# Reshaping a minibinder against a GSKIP domain-containing protein

Our target is a GSKIP domain-containing protein.

Target sequence: MAIVPPPIPTFAEDTNQLSQEYGSFLHRVTVDDSDANRLYIKTKENVTLTVEFSSKGWKVCKVEPDDAPLQVKALENEIYEMPEGFLMAASDEFKRLWHESLVMKLSNLTRFGSDDGEEENKALHTCI

Starting minibinder: QSRRAYRVALFRQRKRAFYEFVDEVAAGIGRLSREEQERAIEEAIEMYEEMMRLLDALRKARQ

This is the structural model for those sequences.
């Protein structure tokens, strides 16, 4: 068997990933004490997303404040298959920081492998 | 017909594979020839691009 994809992540797995992998790209991630399937995520733009996990995926239940950009408010009641979907849609800072973190990992390889790694690194940055 | 859940799992697998490959190459890069280093870097770039294509496809599938 060449490739068998893993099962769908659970709420606990996605929440852990948000905290450990993406926490520095966000202002805050808070699990609701009374509803274990609900998170409050504050973006670097100070927009708060109330999201709930279910068998259908992640639902954006509320976007605060009410005067958040219309494109972000439009996410309310949308369902996403994974947190990266609504985070990319809601937060330009998340998109930028996550992208930069991935590019940084690649640039570290080019620095170790070649004195000309800086030029390859620049080319990678501009390809995006 | 594949489920959206399957595509999420595939993206997650590709992301983990990318992180693991880059870390493995970085740990051993001093033992690689220059040619091997260049091939490893090219492979890492291809994995990154595939990961980004999967993410984009997931975003479009919401349509």

All structures and binding effects here were computed rather than measured, so experiments might tell a different story.

## The target's glutamates and lysines

Grafting V8→H and K15→W onto the starting design, our first template, loosened its predicted grip on the target. On the binder's first helix, V8 had rested against target E81 and M82, while K15 had formed salt bridges with target E21 and E84 and a hydrogen bond to target Y22. The variant could not be placed reliably. Tryptophan cannot replace a positive charge between glutamates, which is a plausible cause, although V8→H may have contributed. Neither substitution was kept.

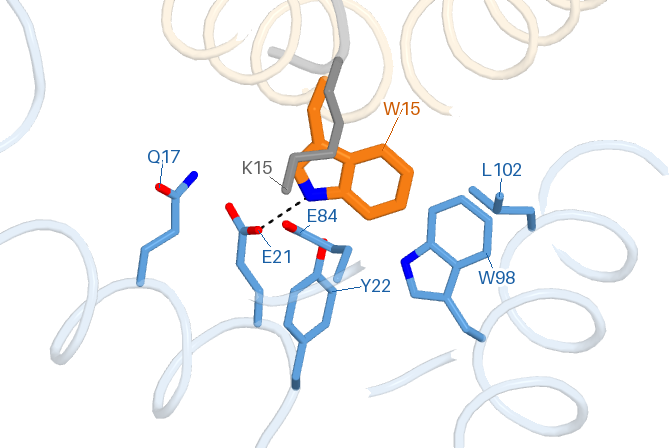
Binder K15→W is shown near target E21, Y22 and E84, with the old side chain gray, the new one orange and target residues blue. The close-ups each come from a single predicted structure, whose polar contacts are dashed; the discussion ignores those that don't recur across predictions.

As a variant of the template, D23→S was predicted to bind about equally well. Binder D23, on the first helix, had formed a salt bridge with target K105, and serine found no lasting partner. Apparently that bridge was worth little, as often happens when water competes for the charges. The template stayed as it was.

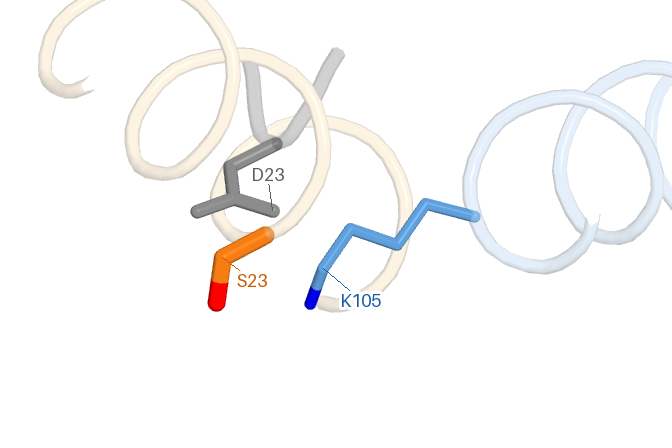
Binder D23→S is shown beside target K105.

In the R59→M variant, predicted recognition of the target was better. On the binder's second helix, R59 had held its positive charge close to target K95, whereas methionine settled against target G85. Removing the repulsion probably helped, and so might laying a flexible, nonpolar side chain over the backbone that glycine leaves exposed. This variant became the template.

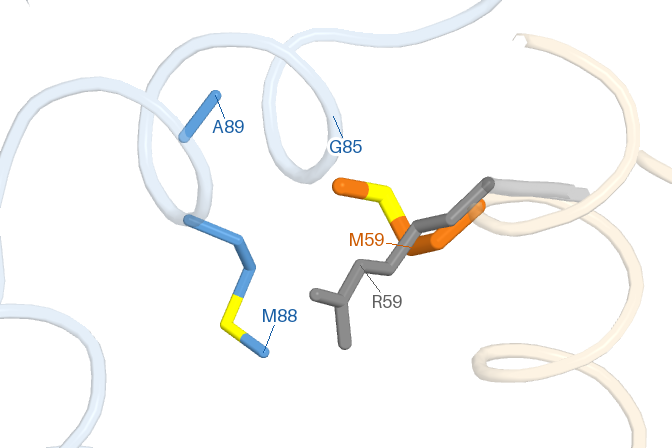
Binder R59→M is shown with target G85, M88 and A89.

## Along the binder's first helix

Adding F11→W, V22→I and D23→R to that template weakened its modelled hold. Binder W11 kept the phenylalanine's contacts with target M82, E84 and W98, and binder I22 kept the valine's with target K105 and L109. Binder R23 lost the bridge to K105. We saw serine give up that bridge harmlessly, so the cost may have come from the reversed charge or the bulkier side chains. All three substitutions were dropped.

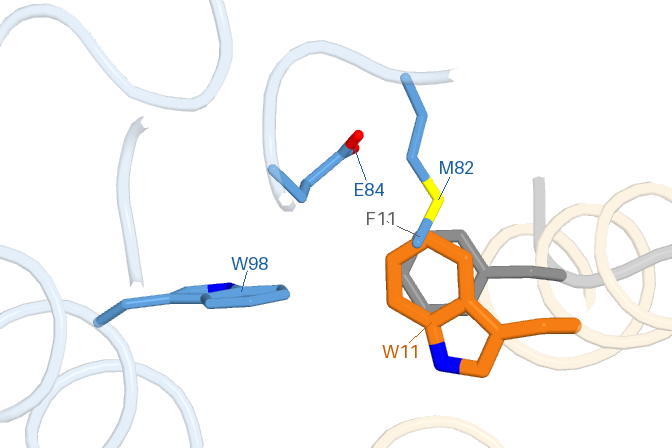
Binder F11→W is shown among target M82, E84 and W98.

The Y19→D variant was a far weaker predicted binder than the template. Binder Y19 had lain against target L102 and K105 while hydrogen-bonding to target W98. With aspartate, no dependable complex emerged. A short, charged side chain presumably could neither cover that largely nonpolar surface nor reach the tryptophan, and the tyrosine stayed.

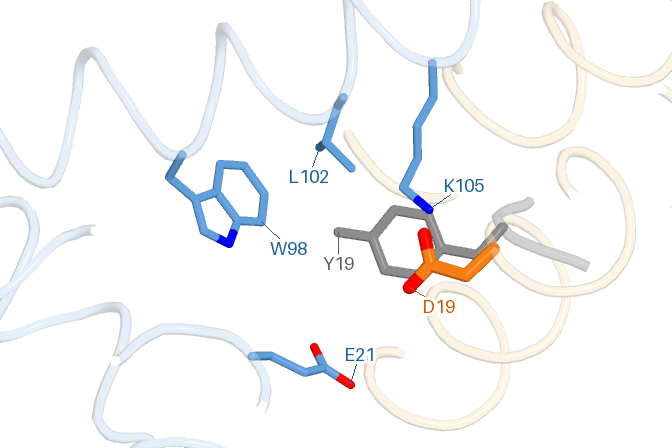
Binder Y19→D is shown with target E21, W98, L102 and K105.

With R12→I, computed recognition was much poorer. Binder R12 had made salt bridges to target D14 and E84 and a hydrogen bond to target Q17. Isoleucine has neither the charge nor the hydrogen-bond donors for such a polar patch, which may be why the variant's position on the target was uncertain. The template kept its arginine.

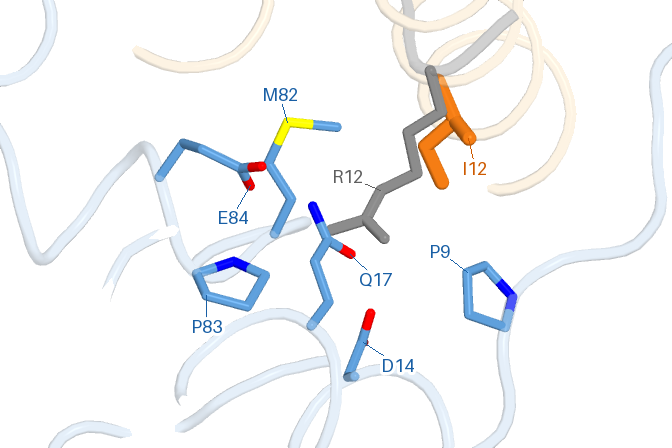
Binder R12→I is shown near target D14, Q17 and E84.

## Around target K105 and L109

Grafting V22→Y, I45→Y and L58→M onto the template left its predicted grip essentially unchanged. Binder Y22 met target K105 and L109, as valine had. On the second helix, binder I45 had only grazed target L106 and C127, while tyrosine leaned on target L106 and L124. Binder M58 kept leucine's contact with target M82 and added target E81.

Elsewhere, the salt bridge to E81 passed from binder R4 to R7, and binder D23 lost its bridge to K105. Notice that the added packing brought no clear benefit, so the template did not change.

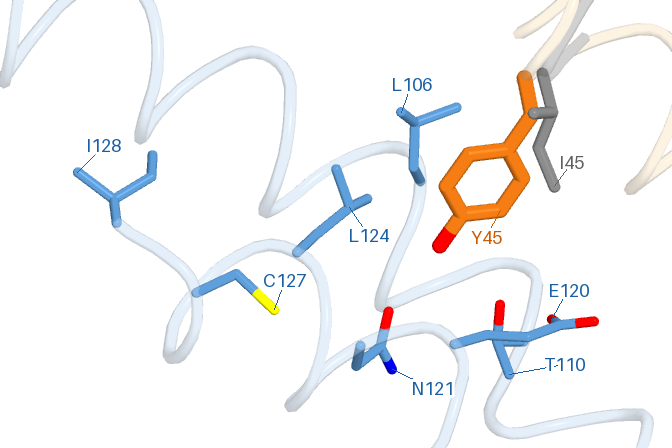
Binder I45→Y is shown with target L106, L124 and C127.

As a variant of the template, V22→D with A26→T was expected to bind far more weakly. Binder V22 had sat against target K105 and L109, and binder A26, a helical turn along, had just brushed L109. The variant gave no trustworthy arrangement to inspect. A carboxylate beside leucine may have been costly despite the nearby lysine, or threonine may have crowded position 26. Both were discarded.

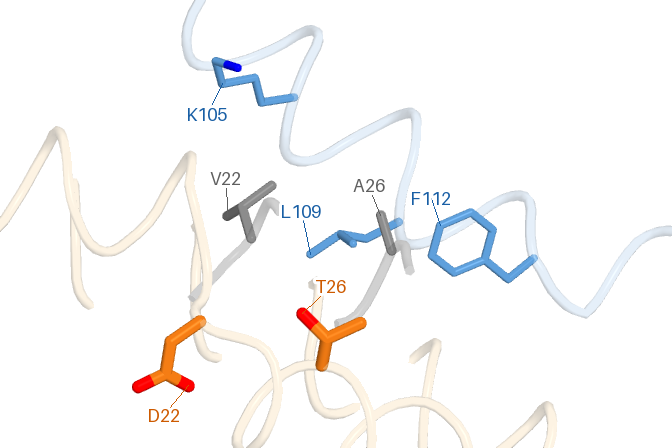
Binder V22→D and A26→T are overlaid on the template's pose near target K105, L109 and F112.

In the variant carrying R12→Y, I29→M and M59→Y, modelled recognition was poorer. Binder Y12 touched target P9 and hydrogen-bonded to target E84, but gave up arginine's salt bridges and its bond to target Q17. Binder M29 added target L109 to isoleucine's contact with target F112, and binder Y59 stayed on target G85. Binder R62 also lost its bridge to target E78. The missing charge pairs were likely suspects, though no substitution could be singled out, and none was kept.

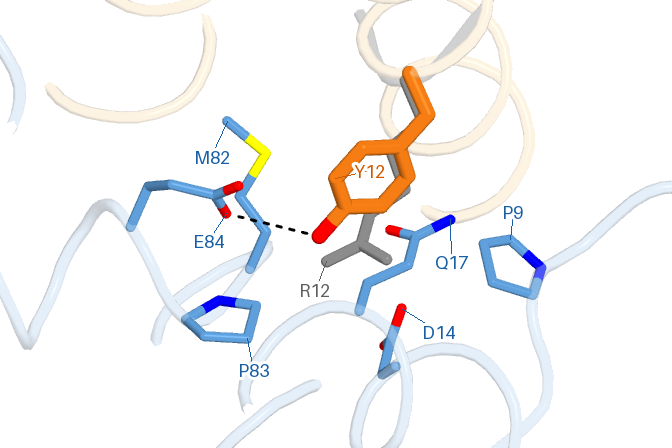
Binder R12→Y is shown with target P9, D14, Q17 and E84.

Introducing V22→T tightened the template's predicted grip. Binder T22 stayed against target K105 but let go of target L109. Meanwhile, binder F18 gained contact with K105, binder K15 packed against target E21, and binder Y19 formed a hydrogen bond to that glutamate. Threonine is roughly valine's shape with a hydroxyl replacing a methyl, and it may have suited the lysine's surroundings while letting the first helix seat better. This became the template.

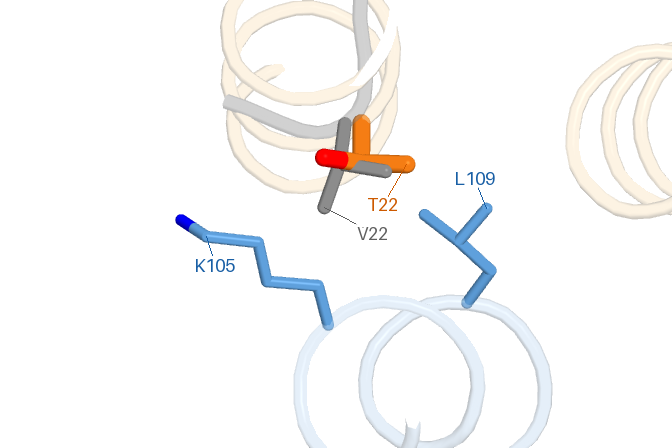
Binder V22→T is shown beside target K105 and L109.

## The nonpolar surface from target M82 to L106

The variant combining F18→N and I41→V was a much weaker binder by prediction. On the first helix, binder F18 had covered target L102, K105 and L106. On the second, binder I41 had met target L109 and T110. No reliable binding mode was found afterward. Both substitutions removed nonpolar surface facing leucines, so either could have been responsible, and neither went forward.

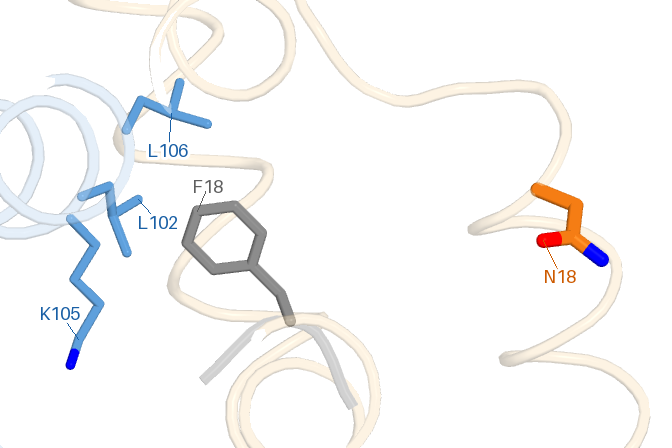
Binder F18→N is overlaid on the template's pose with target L102, K105 and L106.

In the F11→K variant, predicted recognition fell sharply. Binder F11 had nestled against target M82 and W98, and the lysine variant could not be positioned with any certainty. You might expect lysine to benefit from nearby target E84, but the site seemed to need a ring against the methionine and tryptophan. Phenylalanine was retained.

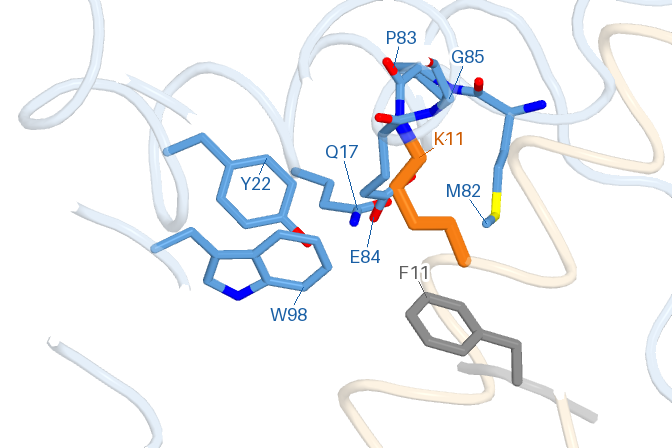
Binder F11→K is overlaid on the template's pose near target M82, E84 and W98.

Grafting A44→V onto the template greatly loosened its computed grip. Binder A44, on the second helix, had made only glancing contact with target L106 and L109. Valine pressed against L106, but the whole binder sat differently. Perhaps the original arrangement had no room for a branched side chain, so a light contact need not mean space to fill. Alanine stayed.

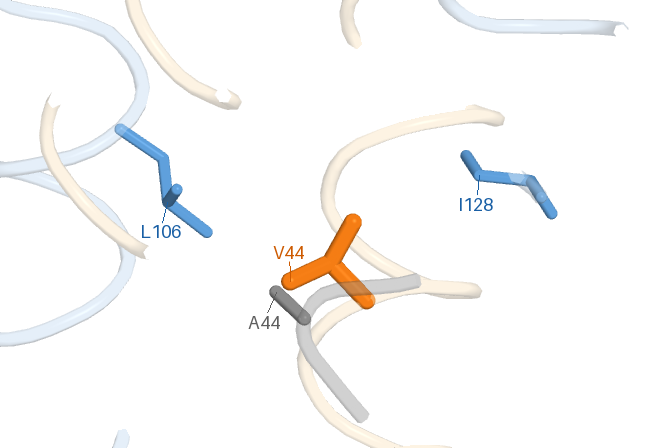
Binder A44→V is shown near target L106 and I128, with the old binder laid onto the new pose.

As a variant of the template, the combination of F18→Y, A26→V and R62→H was predicted to bind far less well. Binder F18 had lain on target L102, K105 and L106, binder A26 had skimmed target N108 and L109, and binder R62 had paired with target E78. Without a credible complex, the added hydroxyl, added bulk and lost arginine could not be weighed separately. The template stood.

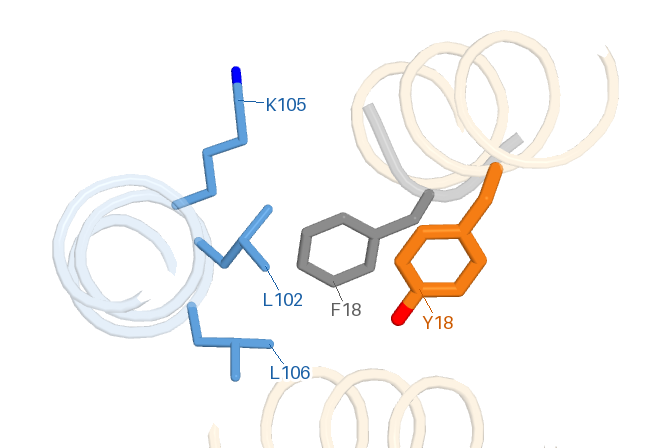
Binder F18→Y is overlaid on the template's pose beside target L102, K105 and L106.

With F11→M, modelled recognition was far poorer. Methionine still touched target M82 and W98, but target E21 lost its packing with binder K15 and its hydrogen bond with binder Y19. Those changes seemed modest for so large a drop. Together with the lysine result, this suggested that the flat, rigid ring mattered beyond being nonpolar, and F11 remained.

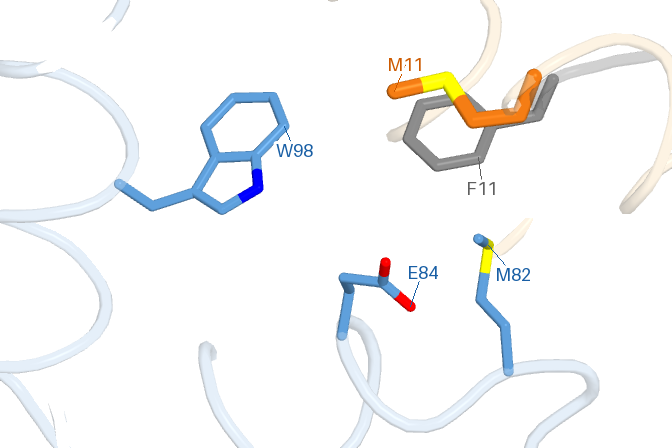
Binder F11→M is shown with target M82, E84 and W98.

Placing F18→Y alone on the template severely weakened its predicted hold. Where binder F18 had fitted against target L102, K105 and L106, tyrosine yielded no convincing placement. Here the hydroxyl was the only change, and it was probably crowded or buried without a partner. That would have sufficed to explain the earlier triple variant, though it did not clear A26→V or R62→H. The template kept F18.

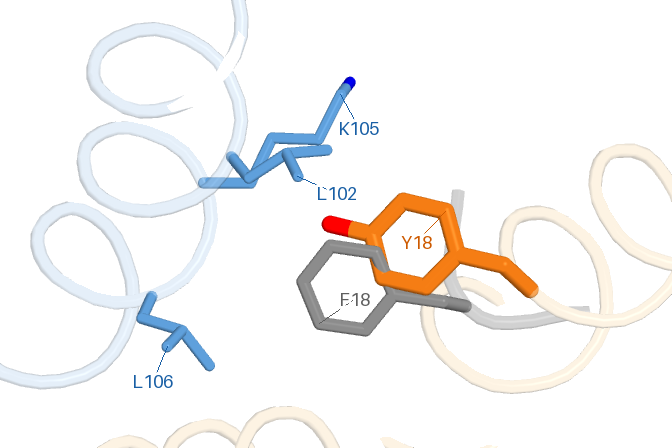
The lone binder substitution F18→Y is overlaid on the template's pose with target L102, K105 and L106.

## Toward the ends of the interface

The variant with R4→Q, E38→L and R62→Q was a stronger predicted binder than the template. Binder R4 had touched target G57 and E81, and glutamine kept E81. Binder E38 had lacked a stable partner, whereas leucine reached target E120. Binder Q62 exchanged arginine's bridge to target E78 for a hydrogen bond to the backbone of target I79 and packing against target Y80. An amide suits exposed strand backbone, and removing a negative charge near E120 may also have helped, but the gain belonged to the set. All three entered the template.

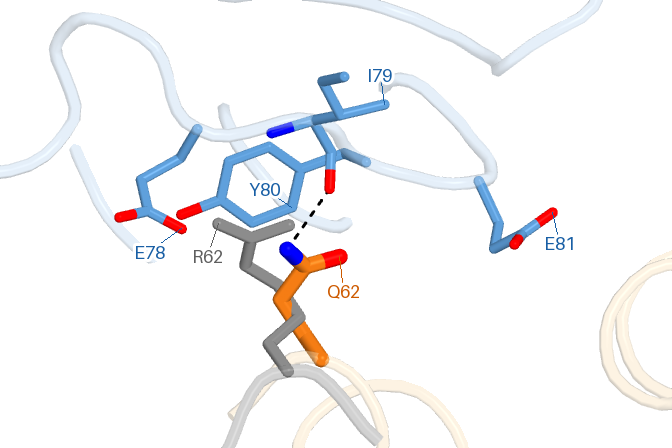
Binder R62→Q is shown along target E78, I79, Y80 and E81.

In the variant pairing V25→R with I41→L, computed recognition improved. Binder V25 had rested on target L109, which arginine scarcely reached. Binder L41 kept isoleucine's contact with target T110 but also gave up L109. Farther away, binder F11 gained contact with target E84. The local contacts did not explain the improvement, and both substitutions were carried forward together.

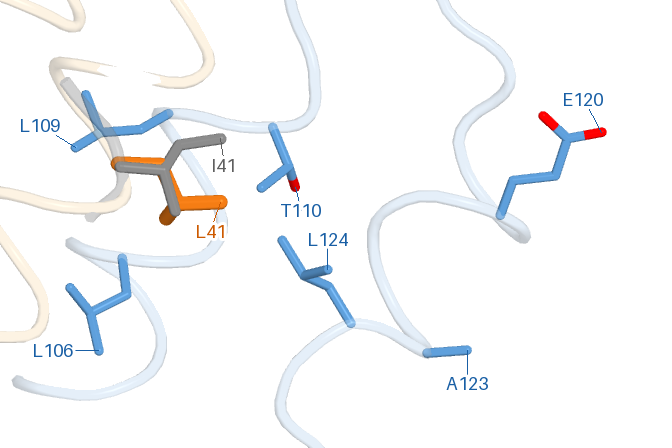
Binder I41→L is shown near target L106, L109 and T110.

Grafting F18→I, Q37→N and M59→E onto this template made its predicted grip far looser. Binder F18 had covered target L102, K105 and L106, binder Q37 had lightly touched target D116, and binder M59 had lain over target G85. The variant's placement was unresolved. Losing the ring fitted the other results at position 18, although the remaining substitutions may have added to the cost. None was adopted.

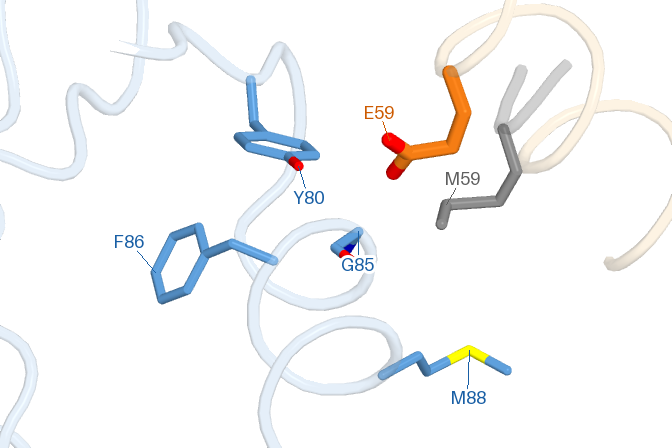
Binder M59→E is shown with target Y80, G85, F86 and M88.

## The interface as a whole

The best design carried R4→Q, V22→T, V25→R, E38→L, I41→L, R59→M and R62→Q. It was predicted to bind far better than the starting design, and its interface was modelled with confidence.

Final sequence: QSRQAYRVALFRQRKRAFYEFTDERAAGIGRLSREEQLRALEEAIEMYEEMMRLLDALMKAQQ

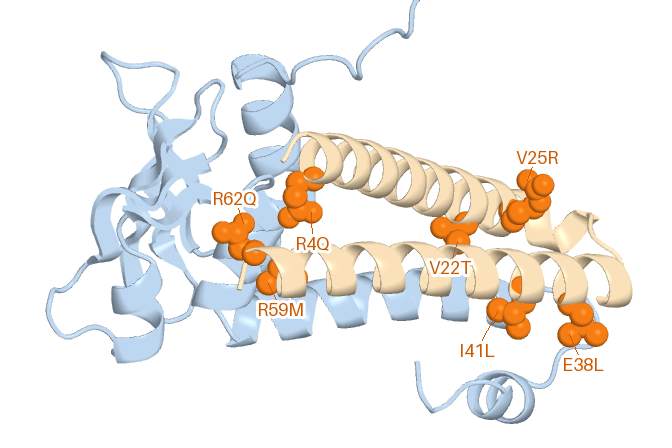
The final complex is shown with the target pale blue, the binder pale orange and the side chains that differ from the start as orange spheres.

So what did this target want? The predictions favored an aromatic core on the binder's first helix: F11 against target M82 and W98, F18 against target L102 and L106, and Y19 against target L102 and K105. Beside it they favored positive side chains, with binder R12 facing target D14 and binder K15 between target E21 and E84, although K15 was never changed alone. On the second helix, binder Y48, M51 and L55 extended the nonpolar contact, but their importance went untested.

Around that core, the predictions favored a small, neutral threonine at binder position 22 and methionine over arginine at 59, near target K95. Binder Q4, L38 and Q62 were favored as a group, as were R25 and L41, while the salt bridge from binder D23 appeared dispensable.

The changes to avoid, by these predictions, were removing the positive charges facing the acidic patch, putting aspartate at binder position 19, enlarging binder A44 to valine, and replacing either core phenylalanine, even with something as similar as tyrosine at position 18.